The target is the addiction module toxin RelE from the Microgenomates group, possibly a single domain of it: MYKLIFYRTSRGEEPVSKYLKTLDIKVRVKFYKLLTLLENLGPSLKRPYADLLKNKIYELRIKHGSNQYRTLYFFFERDYIVITHGFTKKTSRVLEAEIKRAEVYREDFQKQIIKGEKYGSKKI

The starting binder is a nanobody, numbered sequentially along its chain: QVQLQESGGGLVQAGGSLRLSCAASGNTSGFDVVGWYRQAPGKEREFVAAIRRSGTTYYADSVKGRFTISRDNAKNTVYLQMNSLKPEDTAVYYCASLITGYWGQGTQVTVSS

Structure prediction before any mutation:
């Protein structure tokens, strides 16, 4: 089993939680179901639900209506999955900037852990 | 819940050595990233060293070359070997399970000049 962590900024805000609250309830429910699958399957979760992007940054994928919704994540230690943030994909060009953003969040997360920041597993 | 117990603190002369232990009991599933921190009276807690389950280690600049962190996964224990101790190393030393945020009660280290 894997343990989910939602990344927090220095101000204590969780970018993925803020994103999920902006979504229609039907999309949000789909994301929480998909997060449960990710927790159970970890790296075994594949297309069409998840994919490796670049530099060990992964995506969870949902289509609903005309929109494509994404959350980005990475693996940490033996059995942690860290969800960095989410976005609604309009074009493929926006994705590169979001991968870079996830990499910045990953670096910050690793520094926070060494600094002694408290995290707990997110219950889905 | 994981419970952390530090031991090995005490009084030692400058230039001496001590070995601290951090033993985990209870639910040890969160004992993957473990750190040592210290706090002198009137000062903020500062990072000393950390170790991942993989064996990867991290050190504060002030202790590099003098302190060594290690772990024995069979005993659920992390060690801090402290050599060439200085009076400025005097503090209460805490171990912590960094991802889960559980902290020990601390062990006093006092280095006399």
């Amino acid at each position: 089993m894997y343990k989910l962590i939602f990344y927090r900024t220095s101000r204590g805000e969780e970018p993925v939680s803020k994103y999920l609250k902006t979504l229609d309830i039907k999309v949000r429910v789909k994301f929480y179901k998909l997060l449960t699958l990710l927790e159970n399957l970890g790296p075994s979760l594949k297309r069409p639900y998840a994919d490796l992007l670049k530099n060990k940054i992964y995506e969870l994928r949902i289509k609903h209506g005309s929109n494509q919704y994404r959350t980005l994540y990475f693996f940490f230690e033996r059995d942690y999955i860290v969800i960095t943030h989410g976005f609604t994909k309009k074009t493929s060009r926006v994705l590169e900037a979001e991968i870079k953003r996830a990499e910045v969040y990953r670096e910050d997360f690793q520094k926070q852990i060494i600094k002694g920041e408290k995290y707990g597993s997110k219950k889905i | 819940q994981v419970q952390l117990q530090e031991s090995g603190g005490g009084l030692v002369q400058a230039g001496g050595s001590l070995r601290l232990s951090c033993a985990a009991s209870g639910n040890t599933s969160g004992f993957d990233v473990v750190g040592w921190y210290r706090q002198a009276p009137g000062k903020e807690r500062e990072f000393v060293a950390a170790i991942r389950r993989s064996g990867t280690t991290y050190y504060a600049d002030s202790v590099k070359g003098r302190f060594t962190i290690s772990r024995d996964n069979a005993k659920n224990t992390v060690y801090l070997q402290m050599n060439s101790l200085k009076p400025e190393d005097t503090a209460v030393y805490y171990c912590a399970s960094l991802i889960t945020g559980y902290w020990g009660q601390g062990t006093q280290v006092t280095v006399s000049s």

The site on the target comprises strand residues Lys3, Ile5, Phe76 and Tyr80, the Glu77–Arg78–Asp79 loop, a helix bearing Ile113 and Ile114, and the loop from Gly116 to Ser121. At the outset, the binder's CDR1 and CDR2 lie around the Glu77 loop, its framework meets the end of the helix, and CDR3 contacts Phe76, Tyr80, Ile113, Ile114 and Tyr119.

All structures and binding outcomes here are computed predictions, not measurements. Each design modifies the current lead, is compared with it, and replaces it only by ranking better.

## Design 1

S29R+G30N, in CDR1, is predicted to be beneficial and gives a new lead. The original small residues hardly reach the target. Arg29 forms a salt bridge with target Asp79 and lies against Arg78 despite their like charges, while Asn30 hydrogen-bonds to target Lys3. Either could contribute.

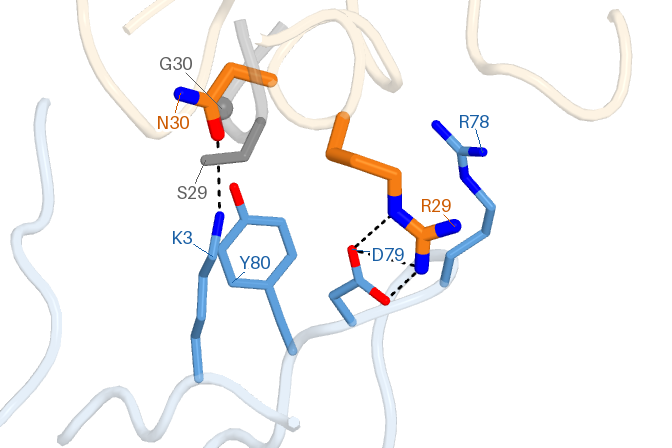
S29R+G30N beside target Lys3, Arg78, Asp79 and Tyr80, with old side chains gray, new ones orange and target residues blue. Dashes in these pictures mark polar contacts in a single prediction; a bond that most other predictions lack is treated as absent in the text.

## Design 2

R52Y+R53W+T100G ranks worse. In CDR2, Tyr52 adds contact with target Ile114 but gives up the Glu77 salt bridge, and Trp53 stays against Arg78. Gly100, in CDR3, gains a backbone hydrogen bond with target Tyr119. Binder Asp32 and Val33 also lose contact with Glu77, so a looser hold there may outweigh the gains.

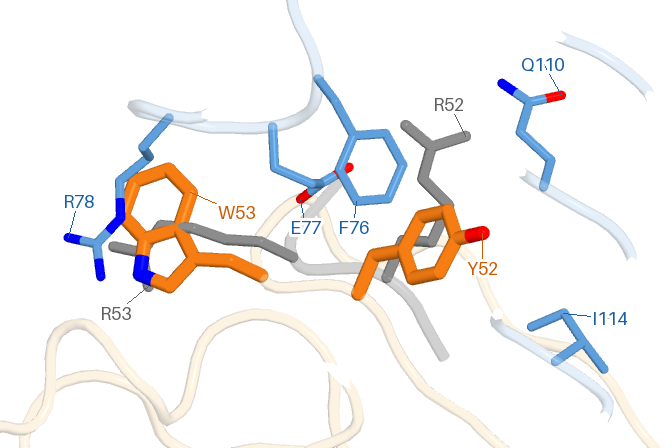
R52Y+R53W near target Phe76, Glu77, Arg78 and Ile114.

## Design 3

With V33A, the modelled interface deteriorates. Valine at this CDR1 position touches target Phe76 and Glu77, whereas alanine reaches only Glu77. The branched side chain probably supplies useful nonpolar cover for the aromatic ring.

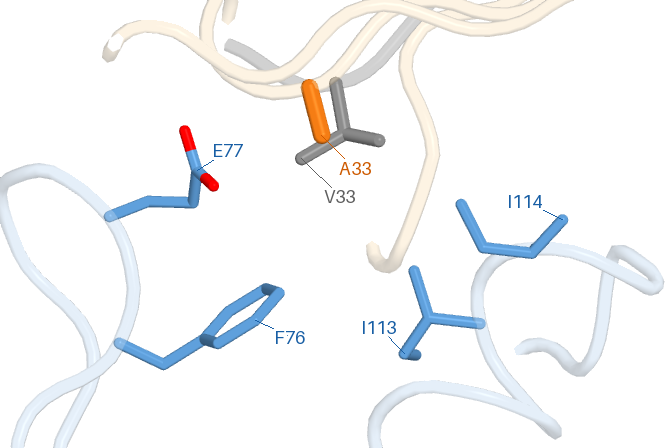
V33A near target Phe76 and Glu77.

## Design 4

R52F+Y58W, in CDR2, is predicted to be neutral and is not retained. Phe52 trades the salt bridge with target Glu77 for contact with Gln110 and Ile114. Trp58 extends beyond Ile114 to Glu107, Gln110 and Lys111, while binder Ile99 loses its backbone bond with Tyr119. Gains and losses may cancel.

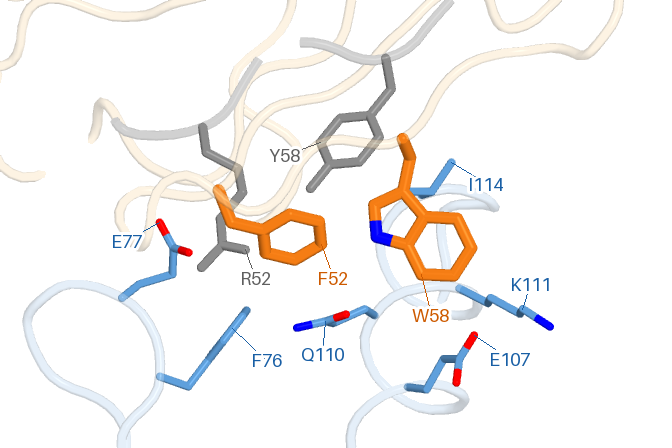
R52F+Y58W with target Phe76, Glu77, Gln110, Lys111 and Ile114.

## Design 5

R53K+L98N is predicted to diminish binding. Lys53 keeps a positive charge near target Arg78 without arginine's close contact. In CDR3, Leu98 touched target Ile113 and Ile114, but polar Asn98 retains only Ile113, a plausibly poorer match for this hydrophobic surface. Binder Asp32 also loses a salt bridge with Arg78.

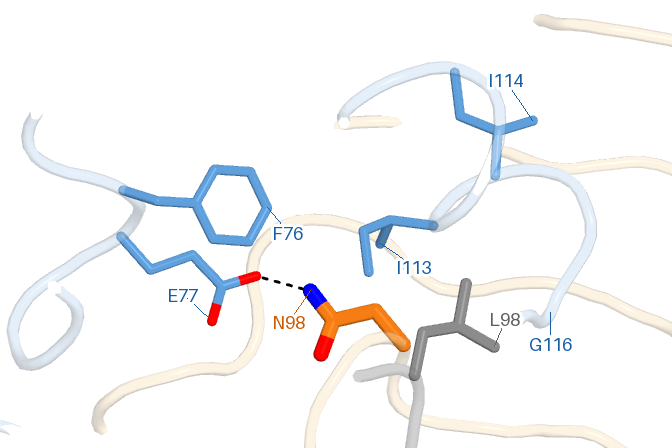
L98N beside target Ile113 and Ile114.

## Design 6

A50L+T100E is predicted to be deleterious. Leu50, in CDR2, touches target Ile114 just as alanine did, and Glu100 replaces a marginal contact with a salt bridge to target Lys3. The contacts do not explain the decline.

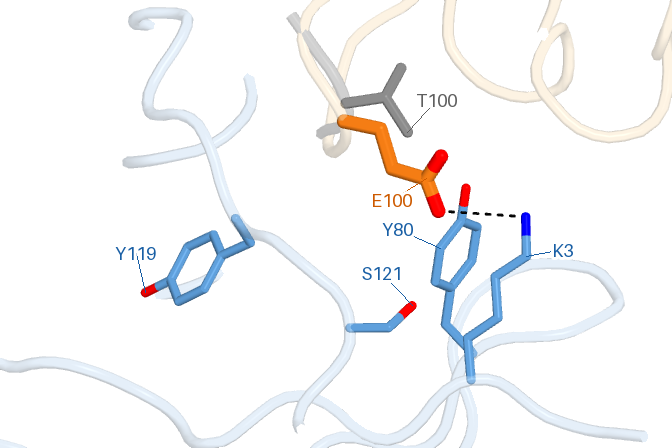
T100E near target Lys3, Tyr80 and Tyr119.

## Design 7

R29K ranks worse. Lysine preserves the charge but loses the salt bridge with target Asp79 and only grazes Lys3 and Arg78. Arginine's longer reach and flat guanidinium group appear to matter more than charge alone.

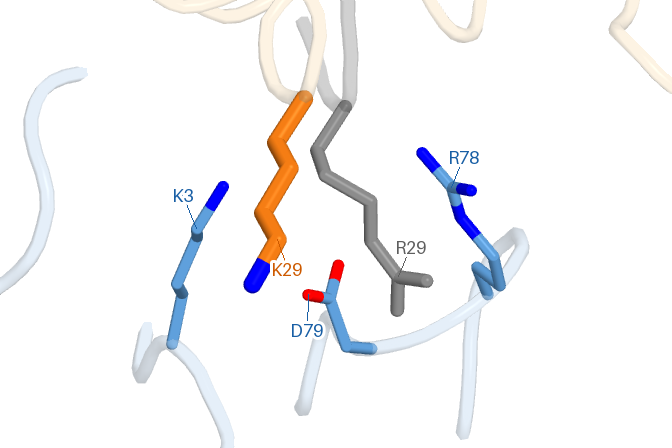
R29K with target Lys3, Arg78 and Asp79.

## Design 8

The modelled interface deteriorates with R29T+I99M. Short, neutral Thr29 gives up the hold on target Arg78 and Asp79. Met99, in CDR3, keeps isoleucine's contacts and adds target Phe109. The loss at position 29 is the likelier cause, though it is not isolated here.

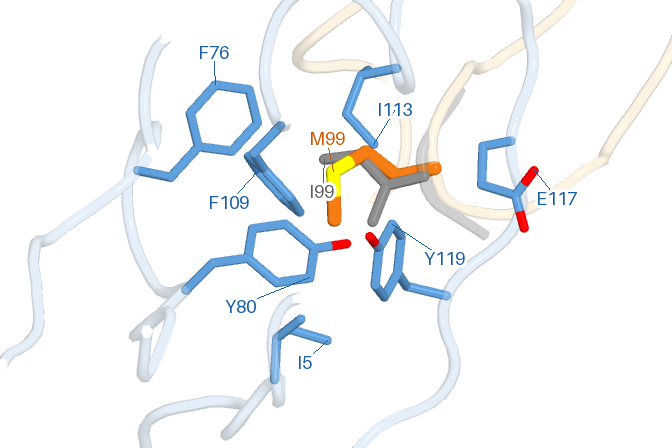
I99M among target Phe76, Tyr80, Phe109 and Ile113.

## Design 9

R29S is predicted to diminish binding. Restoring serine removes the salt bridge with target Asp79 and leaves only glancing contact with Lys3 and Arg78. Because binder Asn30 is still present, this reversal shows that Arg29 makes its own contribution in the model.

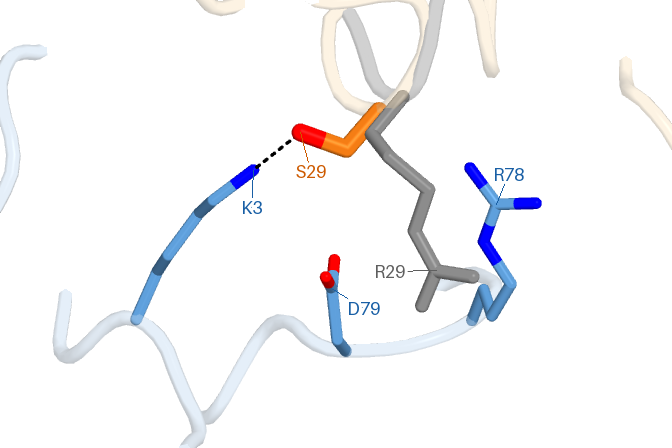
R29S near target Lys3, Arg78 and Asp79.

## Design 10

T28I+L98I ranks far worse. Thr28, in CDR1, only brushed target Arg78, while Leu98 rested against Ile113 and Ile114. The new complex cannot be modelled reliably, so neither change can be assigned a structural effect.

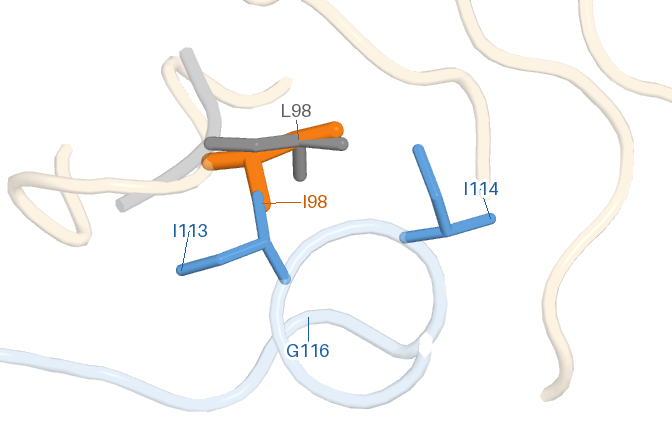
L98I with target Ile113, Ile114 and Gly116.

## Design 11

R29F+I99M is predicted to be deleterious. Phe29 finds no stable partner, suggesting that bulk cannot replace arginine's pairing with target Asp79. Met99 keeps the contacts with target Phe76, Tyr80 and Ile113, but not the backbone bond with Tyr119.

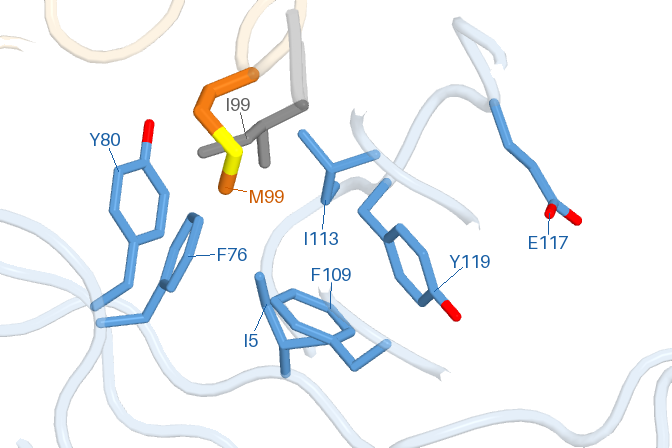
I99M near target Phe76, Tyr80, Ile113 and Tyr119.

## Design 12

With S54A+I99L+G101H, the modelled interface improves, and all three changes enter the current lead. Leu99 preserves isoleucine's interactions and adds close contact with target Ile5 and Tyr119. Where glycine scarcely met target Lys118, His101 hydrogen-bonds to the backbone of Gly116, Glu117 and Lys118. Position 54 has no lasting contact before or after, so the CDR3 pair probably drives the gain, in unknown shares.

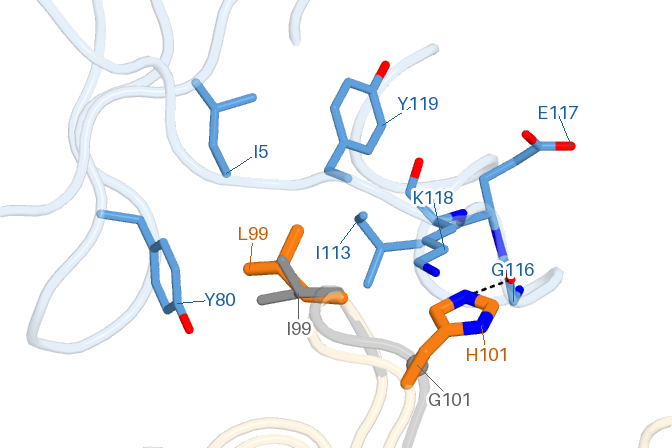
I99L+G101H with target Ile5, Tyr80 and Gly116 to Tyr119.

## Design 13

Y58F+L98F is predicted to be strongly deleterious. Tyr58 and Leu98 both contacted target Ile114, with Leu98 also touching Ile113. The changes remove a hydroxyl from one and enlarge the other, but the resulting placement is too uncertain to show which matters.

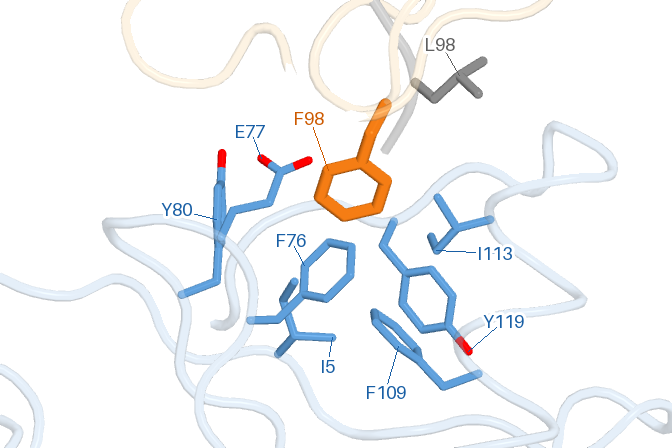
L98F near target Phe76, Tyr80, Phe109 and Ile113.

## Design 14

Y58G is predicted to boost binding and is carried forward. Removing the ring nearly abolishes this position's contact with target Ile114, and the binder shifts. Its Asp32 moves away from the like-charged target Asp79, Val33 gains Ile113, and Asn30 hydrogen-bonds to Tyr80. Framework Tyr37 and Phe47 release Ile114, with Tyr37 bonding to the Gly116 backbone. The benefit seems to come from reseating the whole binder.

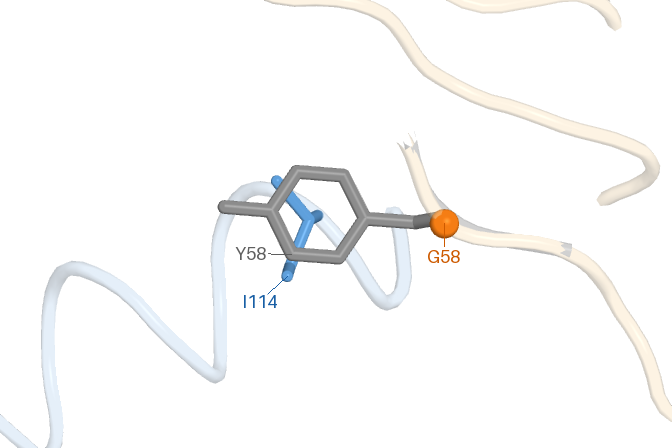
Y58G beside target Ile114, with the old binder laid onto the new pose.

## Design 15

N30L+R53L ranks better and becomes the current lead. Leu30 exchanges the hydrogen bond with target Tyr80 for contact with Lys3. Leu53 stays against target Arg78 without bringing a positive charge. Relief of repulsion is plausible, as is packing against the aliphatic parts of these basic residues, but neither change is tested alone.

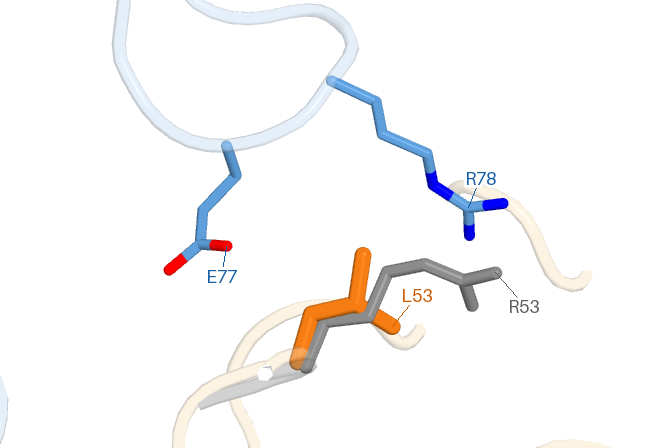
R53L beside target Glu77 and Arg78.

## Design 16

A96Q+L99V+T100D, all in CDR3, is predicted to diminish binding. Gln96 loses alanine's contact with target Lys118, and the shorter Val99 no longer reaches Phe76. Asp100 gains a salt bridge with target Lys3 and a hydrogen bond to Tyr80, but backbone bonds from binder residues 97, 98 and 100 to Lys118 and Tyr119 disappear. The new polar contacts apparently do not compensate.

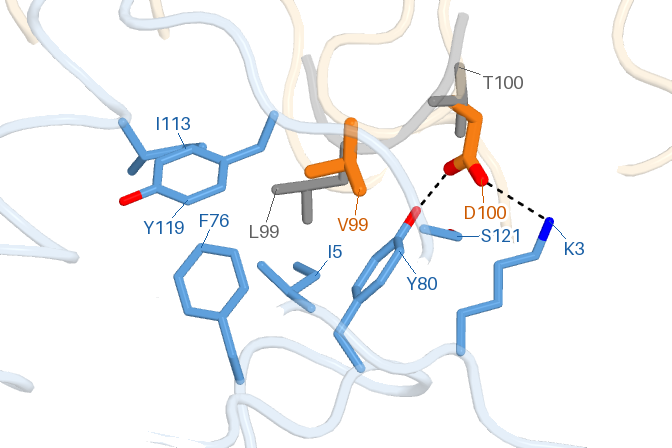
L99V+T100D with target Lys3, Ile5, Phe76, Tyr80 and Tyr119.

## Design 17

The modelled interface deteriorates sharply with S97D+L99T. Asp97 keeps serine's backbone bond to target Lys118, but Thr99 loses Ile5 and Phe76, retaining only Tyr80. The binder shifts, and its Thr100 loses the backbone bond with Tyr119. A small polar residue probably suits this hydrophobic patch poorly, although the added charge may also count.

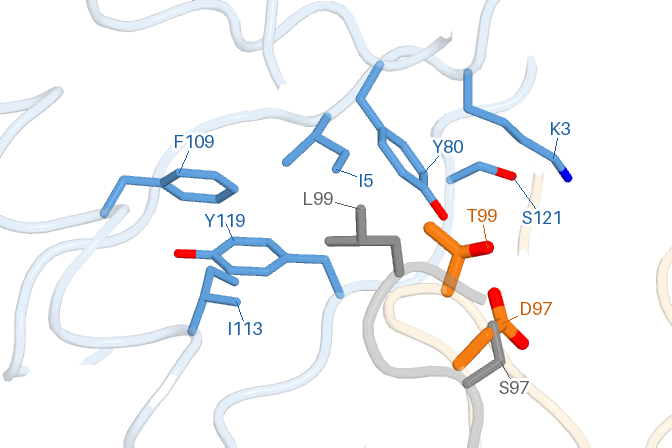
S97D+L99T near target Ile5, Tyr80 and Tyr119.

## Design 18

G58R+L99F ranks far worse. Both changes add bulk, one where glycine skimmed target Ile114 and the other where leucine met Ile5, Phe76 and Tyr80. Crowding is conceivable, but no dependable binding orientation emerges to confirm it.

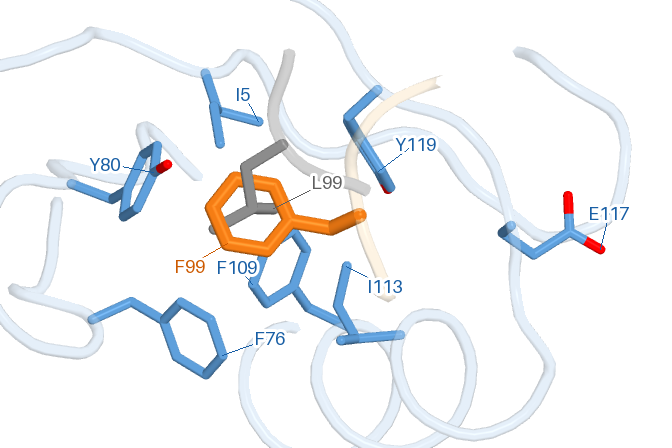
L99F among target Ile5, Phe76, Tyr80 and Ile113.

## Design 19

L98Y+L99M is predicted to be deleterious. Tyr98 spreads from target Lys118 to Ile113, Gly116 and Glu117, and Met99 adds Ile113 to leucine's contacts. However, binder residues 98 and 100 lose their backbone bonds with target Tyr119, suggesting that wider contact does not repay disrupted backbone pairing.

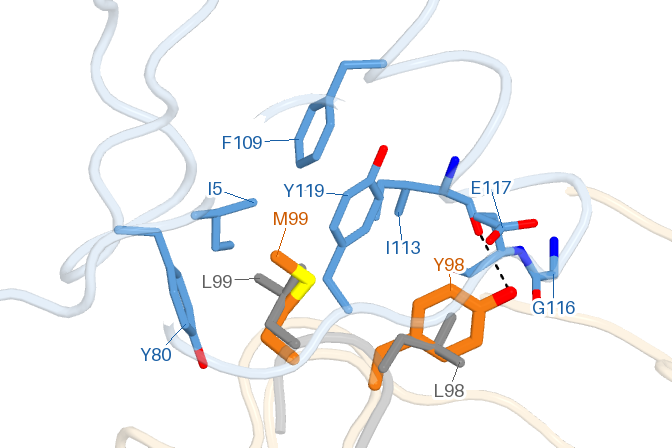
L98Y+L99M with target Ile5, Tyr80, Ile113, Glu117 and Tyr119.

## Final design and target preferences

Design 15 is the best overall, ranking far above the start with a confidently predicted interface. It carries S29R+G30L+R53L+S54A+Y58G+I99L+G101H.

Its sequence is: QVQLQESGGGLVQAGGSLRLSCAASGNTRLFDVVGWYRQAPGKEREFVAAIRLAGTTGYADSVKGRFTISRDNAKNTVYLQMNSLKPEDTAVYYCASLLTHYWGQGTQVTVSS

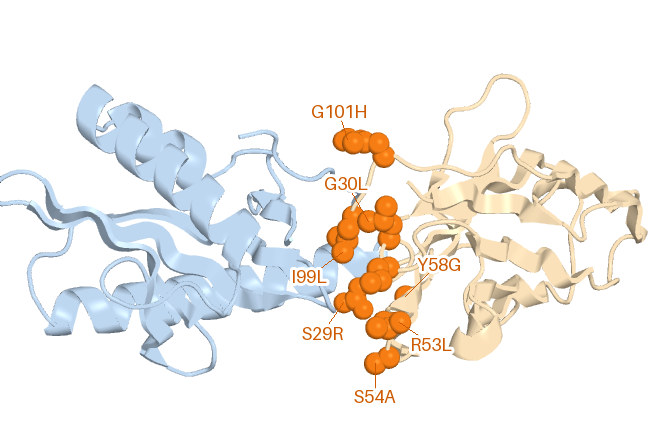
The final complex, with the target pale blue, the binder pale orange and side chains that differ from the start as orange spheres.

At the target's Glu77–Asp79 loop, the predictions favor arginine at binder position 29 to pair with Asp79, and valine over alanine at 33 to cover Phe76. Binder Asp32 and Arg52 add salt bridges to Arg78 and Glu77, although Arg52 is replaced at no net cost in one combination. Leucines at 30 and 53 are jointly favored against target Lys3 and Arg78, and glycine at 58, near Ile114, appears to allow better seating.

In CDR3, the predictions favor leucine at 99 against target Ile5, Phe76 and Tyr80, with backbone bonds from residues 97, 98 and 100 to Lys118 and Tyr119. His101 belongs to a favorable combination and ends beside target Gly120. Every design replacing Leu98, shortening residue 99 or making it aromatic, or placing an acid at 100 ranks worse, though always with other changes present. The predictions therefore argue against these substitutions, and against adding side-chain contacts at the expense of the backbone pairing with Tyr119.